# Substitutions in a minibinder against the mRNA interferase RelE/StbE

The target is the mRNA interferase RelE/StbE from Burkholderiaceae, or possibly one domain of it: MYQIEFTRQAAQALRTMPRNIAATLRTKIDALSVDPYAPNANAKKLQGREGYRLRVGDWRVLYQLEDDRLIVLVLAIKPRGSAYQ

The starting design is a 92-residue minibinder: NKKKEEKEKRIAKLRKRIAMYYMQMIYVFKNYLKYKKLVLASIEKLRRKGKLSKSELAAYRKNVKYMIQYKKRFIKSYKLLLKYIKLLKKAQ

Predicted structure:
């Protein structure tokens, strides 16, 4: 089982979004802890860089896996089609 | 006394890592066997009928991908387990 860790940026994104959306994102992110490599149609390995992207509705969760420590590190949470905030 | 406490904390941390890699190794091996069985079933169906449907071929390719992935993870977990057992022996 992997542990879920958040960067400061990702944690702040969760605090600033509507509570219903944050709760849905938290549930989907926490599900990665069982096995982040398990079959998941919403999870995709990024091309040309390290890391993965989990799609949750109109949101994208960027994360990396630290297999030596069994950690899912959530780097950023961004809305789909959003330029930047 | 501080050195003895630091040694004990290091040993406890190493033991936790060993337990984690052991459990991970068992989990990934179970999944490897699961996907291996599915792949072998697809191969047997192809042998009997000479062809897989479009959906069966897609499932076969996906199951091969996961079988290989879990095999690689098993090997990695085993190597990490051995590494940390060796580190624990040195720390004791």
């Amino acid at each position: 089982m992997y542990q879920i860790e958040f960067t400061r940026q990702a944690a702040q994104a969760l605090r600033t979004m509507p509570r219903n959306i944050a709760a849905t994102l938290r549930t989907k992110i926490d599900a990665l802890s069982v096995d982040p490599y398990a079959p998941n149609a919403n999870a995709k390995k990024l091309q040309g860089r390290e890391g993965y992207r989990l799609r949750v509705g109109d949101w994208r969760v960027l994360y990396q896996l630290e297999d030596d420590r069994l950690i899912v590190l959530v780097l950023a949470i961004k809305p789909r089609g959003s330029a930047y905030q | 006394n501080k050195k003895k406490e630091e040694k004990e904390k290091r040993i406890a941390k190493l033991r936790k890592r060993i337990a984690m890699y052991y459990m991970q190794m068992i989990y990934v091996f179970k999944n490897y066997l699961k996907y291996k069985k599915l792949v072998l079933a697809s191969i047997e169906k192809l042998r009997r009928k000479g062809k897989l449907s479009k959906s069966e071929l897609a499932a076969y390719r996906k199951n091969v991908k996961y079988m290989i992935q879990y095999k690689k993870r098993f090997i990695k977990s085993y190597k990490l387990l051995l590494k940390y057992i060796k580190l624990l022996k040195k720390a004791q």

The site consists mainly of two target segments: a loop carrying D35, Y37 and P39, and a loop carrying D67, D68 and R69 that leads into strand residue L70. The binder's first helix presents R17, M20, Y21, Q24 and Y27, and its second presents Y66, Y70, R73 and K76. All structures and outcomes here come from comparing computed models, not from measurement.

1. The first mutant combines R17S, Y70L and R73V, and is predicted to be a far worse binder than the starting design. Y70 and R73 normally engage target D35 through a hydrogen bond and a salt bridge, while R17 bonds to the target's D68 backbone. Leucine and valine cannot supply those bonds to D35, but the mutant has no reliable placement on the target, and no single substitution can be blamed.

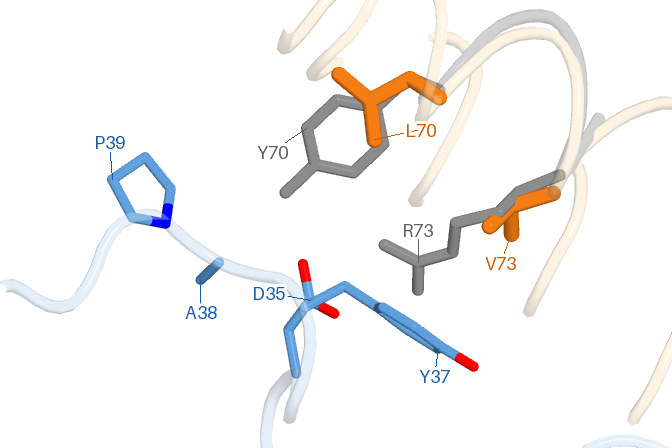
R73V and Y70L overlaid on the earlier pose, with old side chains gray, new ones orange, and target D35, Y37, A38 and P39 blue. The close-ups each come from a single predicted structure, whose polar contacts are dashed; the text goes by what most predictions agree on, which may be fewer bonds.

2. Placed in the starting design, Q24A, Y66T and R73N seem highly unfavorable to predicted binding. All three shorten side chains that reach the target: Q24 to L70, Y66 to P39, and R73 to D35 and Y37. Lost reach and charge may be why the model finds no convincing arrangement.

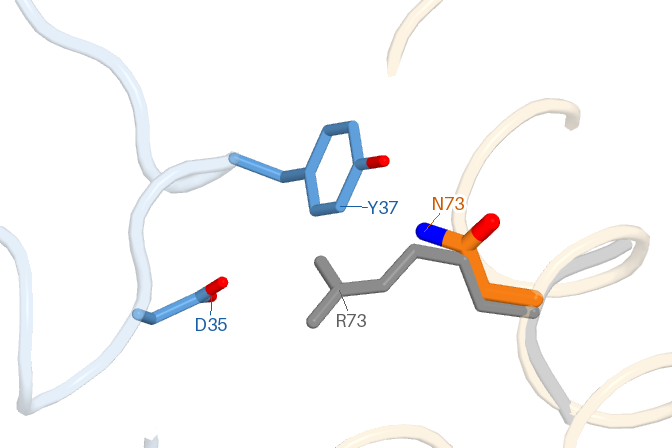
R73N overlaid on the earlier pose, beside target D35 and Y37.

3. Carrying K76Y, the binder is expected to attach more firmly. Lysine's salt bridge with target D67 gives way to a tyrosine lying against the same residue. An exposed salt bridge competes with water, so a broad ring may offer more here. K76Y is carried forward.

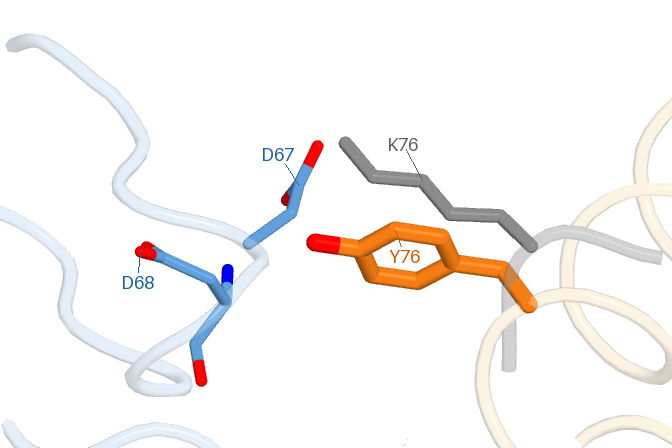
K76Y beside target D67 and D68.

4. The Y27L, R73T and Y76R mutant is modelled as a far worse binder than the best design so far. Its position on the target is uncertain. It gives up two partners of target D35, the Y27 hydroxyl and the R73 charge, along with the ring against target D67. Any of these losses could matter.

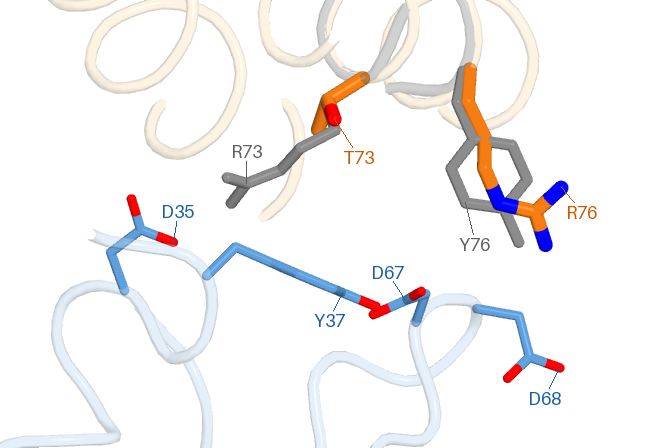
R73T and Y76R overlaid on the earlier pose, near target D35, Y37, D67 and D68.

5. Together, Y27W, Y70Q and Y76W appear very damaging to predicted binding. Both tyrosines that hydrogen-bond to target D35 are replaced, and the ring beside target D67 grows. Tryptophan and glutamine can donate hydrogen bonds, but perhaps with unsuitable geometry; there is no dependable structure to check.

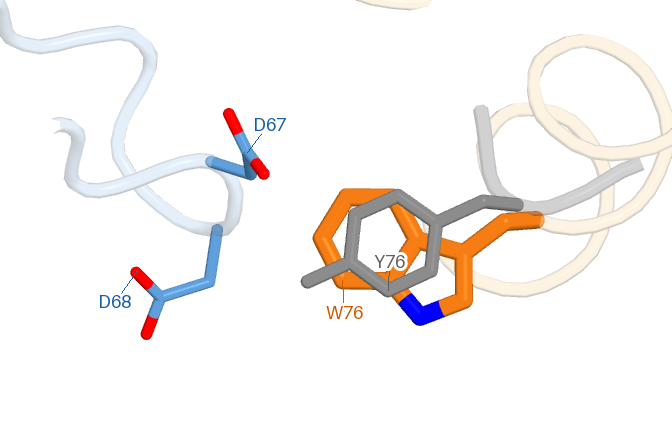
Y76W overlaid on the earlier pose, beside target D67 and D68.

6. With Y70L and Y76E, the binder is predicted to hold far less firmly. Leucine cannot keep the hydrogen bond to target D35, and glutamate would bring negative charge near target D67 and D68. Both are plausible costs, though the complex is too uncertain to confirm either.

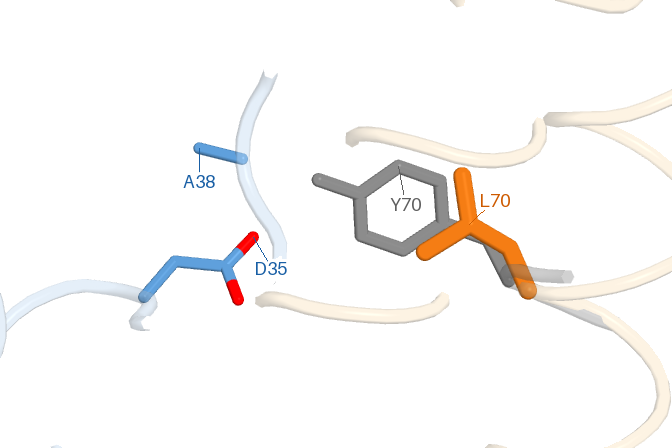
Y70L overlaid on the earlier pose, near target D35 and A38.

7. The R17L mutant is computed to be a worse binder than the best design so far. Arginine sits near target R69, so removing it should relieve repulsion, but the leucine finds no lasting contact. Binder Y84 meanwhile gains a hydrogen bond to the target's D68 backbone. These contacts do not explain the decline.

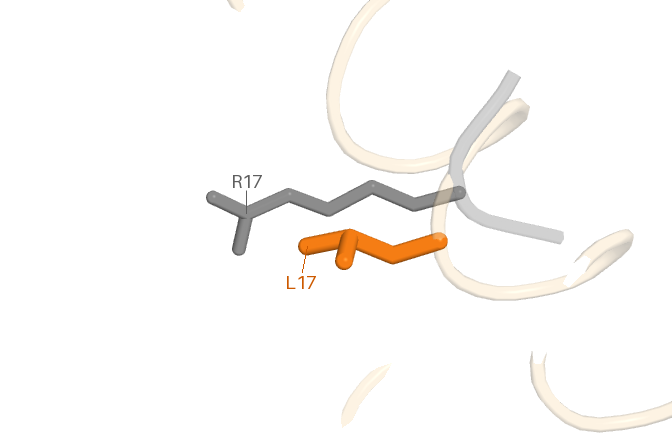
R17L, with no target residue close enough to draw.

8. On its own, M20W seems strongly unfavorable to modelled binding. The flexible methionine rests on target L70, whereas the mutant cannot be placed reliably. A large, rigid indole probably does not fit this space.

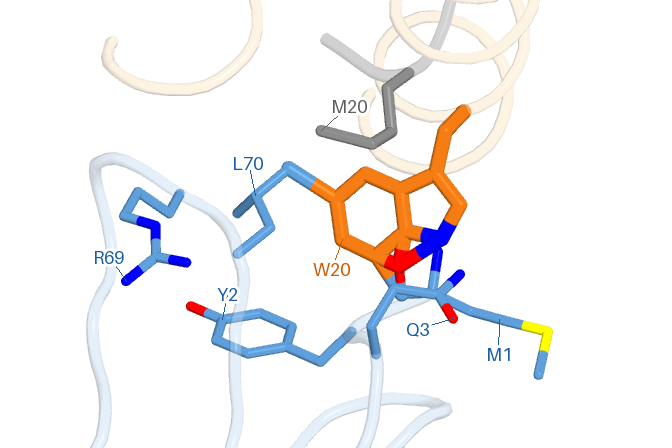
M20W with target M1, Y2, Q3, R69 and L70.

9. Carrying K13E and Y21F, the binder is expected to attach far more firmly. Position 13 makes no stable target contact before or after. Position 21 loses its hydrogen bond to the target's D68 backbone, but its ring now lies against D68 as well as L70. Binder L80 also comes against D68, and binder Y84 bonds to that residue's backbone. Removing the hydroxyl may let this target loop seat better, although an effect of the charge reversal at 13 cannot be excluded. Both substitutions are kept.

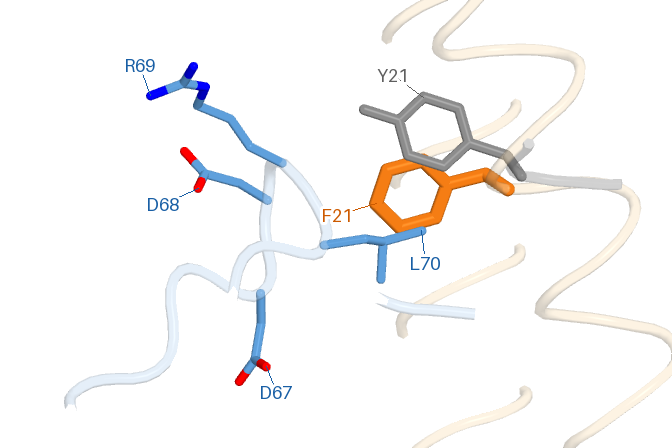
Y21F with target D67, D68, R69 and L70.

10. The R17L, K62F and L80N mutant is predicted to be a better binder than the best design so far. L17 now leans on target R69, replacing a meeting of like charges. F62 reaches target P39, where lysine had no lasting contact, while N80 only grazes target D68. Aromatic rings pair well with proline, which may help, but credit cannot be divided. Since R17L alone is unfavorable in mutant 7, either its effect depends on context or its companions outweigh it. All three are kept.

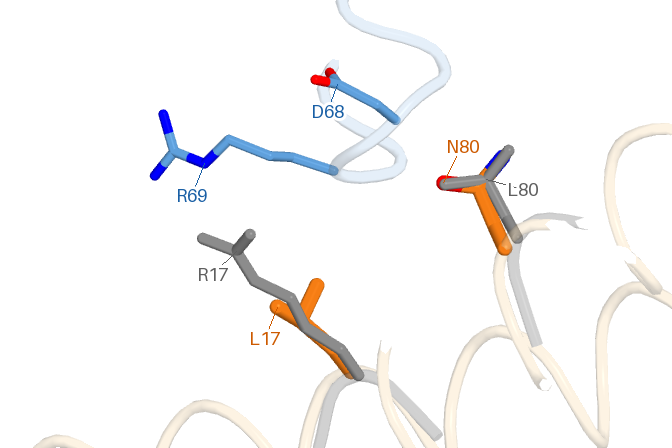
R17L and L80N near target D68 and R69.

11. In the best design so far, F62M, Y70E and Y84F seem highly unfavorable to computed binding. They remove a ring from target P39 and the hydroxyls that bond to target D35 and the D68 backbone. Glutamate may also repel D35, although no trustworthy complex emerges.

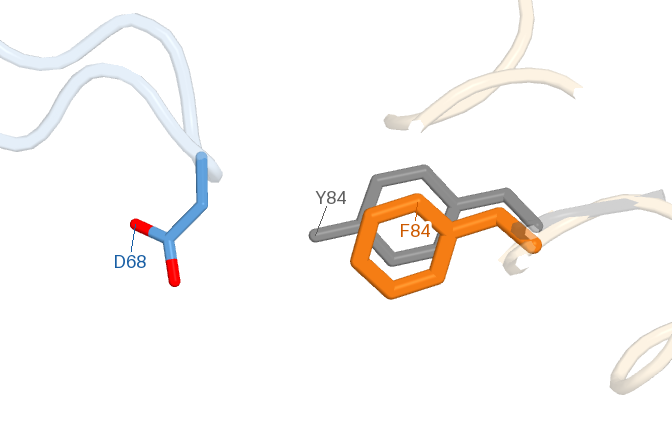
Y84F overlaid on the earlier pose, beside target D68.

12. With F21L, Y76Q and Y84H, the binder is predicted to attach less firmly. L21 retains target L70 but loses D68. Both tyrosine hydrogen bonds to the D68 backbone disappear, with Q76 making no consistent contact and H84 just brushing D68. New contacts from binder Q24 to target Y2 and from binder N80 to target D68 apparently do not compensate.

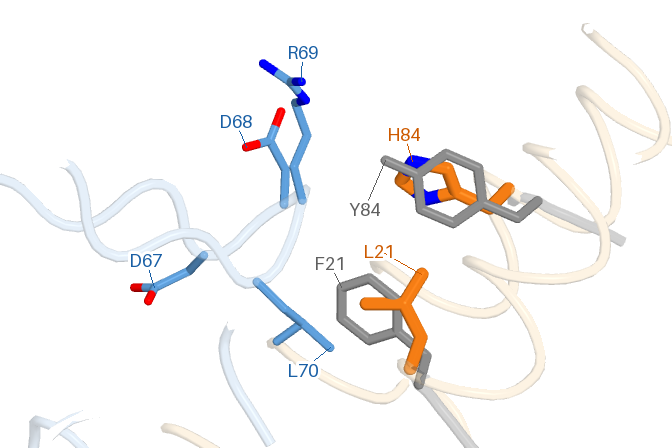
F21L and Y84H with target D67, D68, R69 and L70.

13. The Y66I mutant is modelled as a far worse binder than the best design so far. Isoleucine still touches target P39, as tyrosine does, but binder Y76 loses its hydrogen bond to the target's D68 backbone. The ring at 66 may therefore help position the second helix across both target loops.

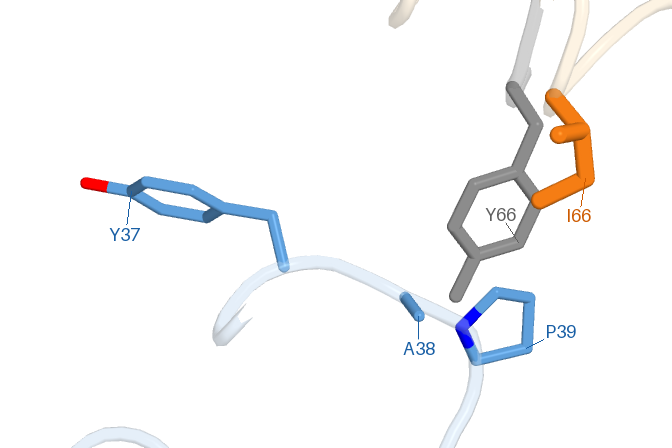
Y66I beside target Y37, A38 and P39.

14. The pair M20W and R73W appears very harmful to predicted binding. M20 normally lies against target Q3 and L70, and R73 supplies the salt bridge to target D35. The mutant has no well-defined placement. Because M20W alone is very costly in mutant 8, this says little about R73W itself.

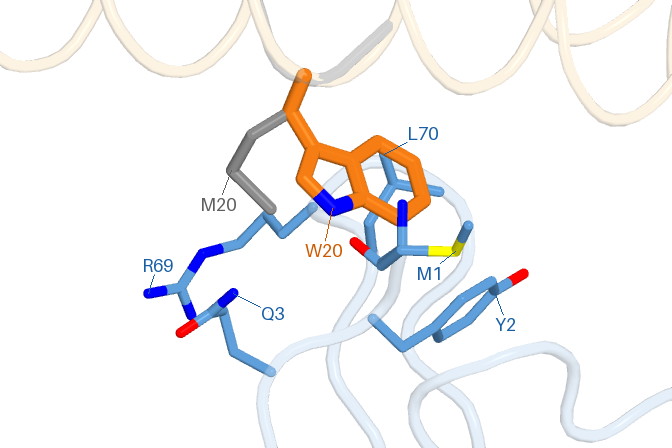
M20W overlaid on the earlier pose, with target M1, Y2, Q3, R69 and L70.

15. Carrying F21Y, F62L and Y76W, the binder is expected to hold far less firmly. The hydroxyl returns beside target D68, a ring on target P39 goes, and an indole replaces the tyrosine bonded to the D68 backbone. Crowding near D68 is possible, but the model cannot settle how the chains meet.

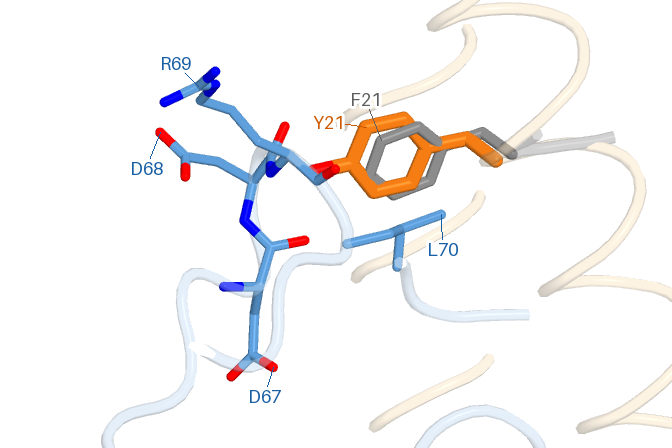
F21Y overlaid on the earlier pose, with target D67, D68, R69 and L70.

16. The M20K mutant is predicted to be about as good a binder as the best design so far. Lysine keeps the contact with target L70, loses that with Q3, and adds a hydrogen bond to the target's R69 backbone. Its slender, flexible chain seems able to stand in for methionine, unlike tryptophan. The design retains M20.

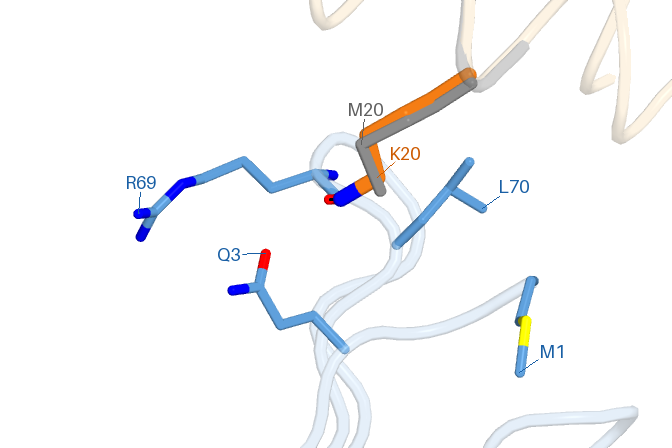
M20K with target M1, Q3, R69 and L70.

17. By itself, F21A seems highly unfavorable to computed binding. Alanine removes the ring that covers target D68 and L70, and the binder no longer docks convincingly. This suggests that side-chain bulk at 21 is a major support of the interface.

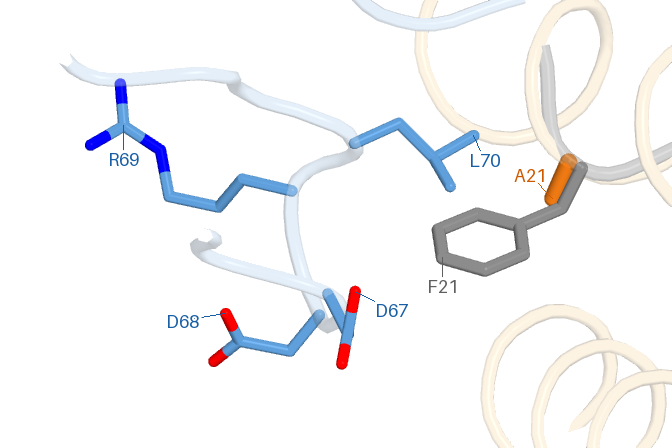
F21A overlaid on the earlier pose, with target D67, D68, R69 and L70.

The best design overall is mutant 10, which carries K13E, R17L, Y21F, K62F, K76Y and L80N. Its interface is modelled with confidence, and it is predicted to bind far better than the starting design.

Its sequence is: NKKKEEKEKRIAELRKLIAMFYMQMIYVFKNYLKYKKLVLASIEKLRRKGKLSKSELAAYRFNVKYMIQYKKRFIYSYKNLLKYIKLLKKAQ

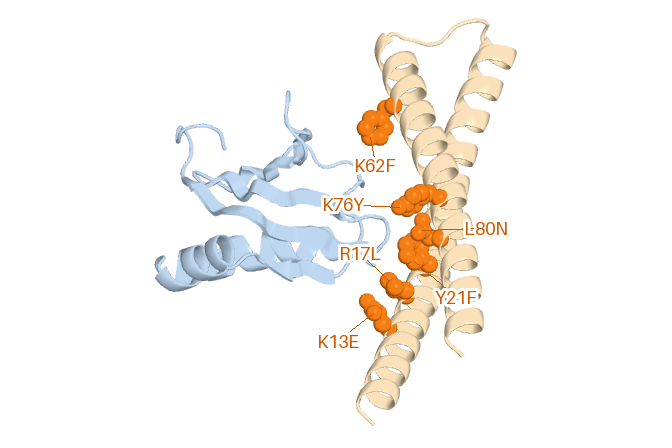
The whole final complex, with the target pale blue, the binder pale orange, and side chains that differ from the start as orange spheres.

Around target D67 to L70, the predictions favor aromatic packing and hydrogen bonds to the backbone. Phenylalanine suits binder position 21, and tyrosines at 76 and 84 reach the D68 backbone. Tyrosine outperforms lysine at 76 despite the acidic surroundings. Position 20 accepts a long, flexible side chain, either methionine or lysine.

At the other target loop, the predictions favor rings against P39, from binder Y66 and, less certainly, F62. They also favor keeping binder Y27, Y70 and R73 as polar partners of target D35. Every mutant that alters this trio fares far worse, though none of the three is tested alone.

The clearest things to avoid, according to the models, are tryptophan at 20, alanine at 21 and isoleucine at 66, along with combinations that take hydrogen bonds or the salt bridge away from target D35.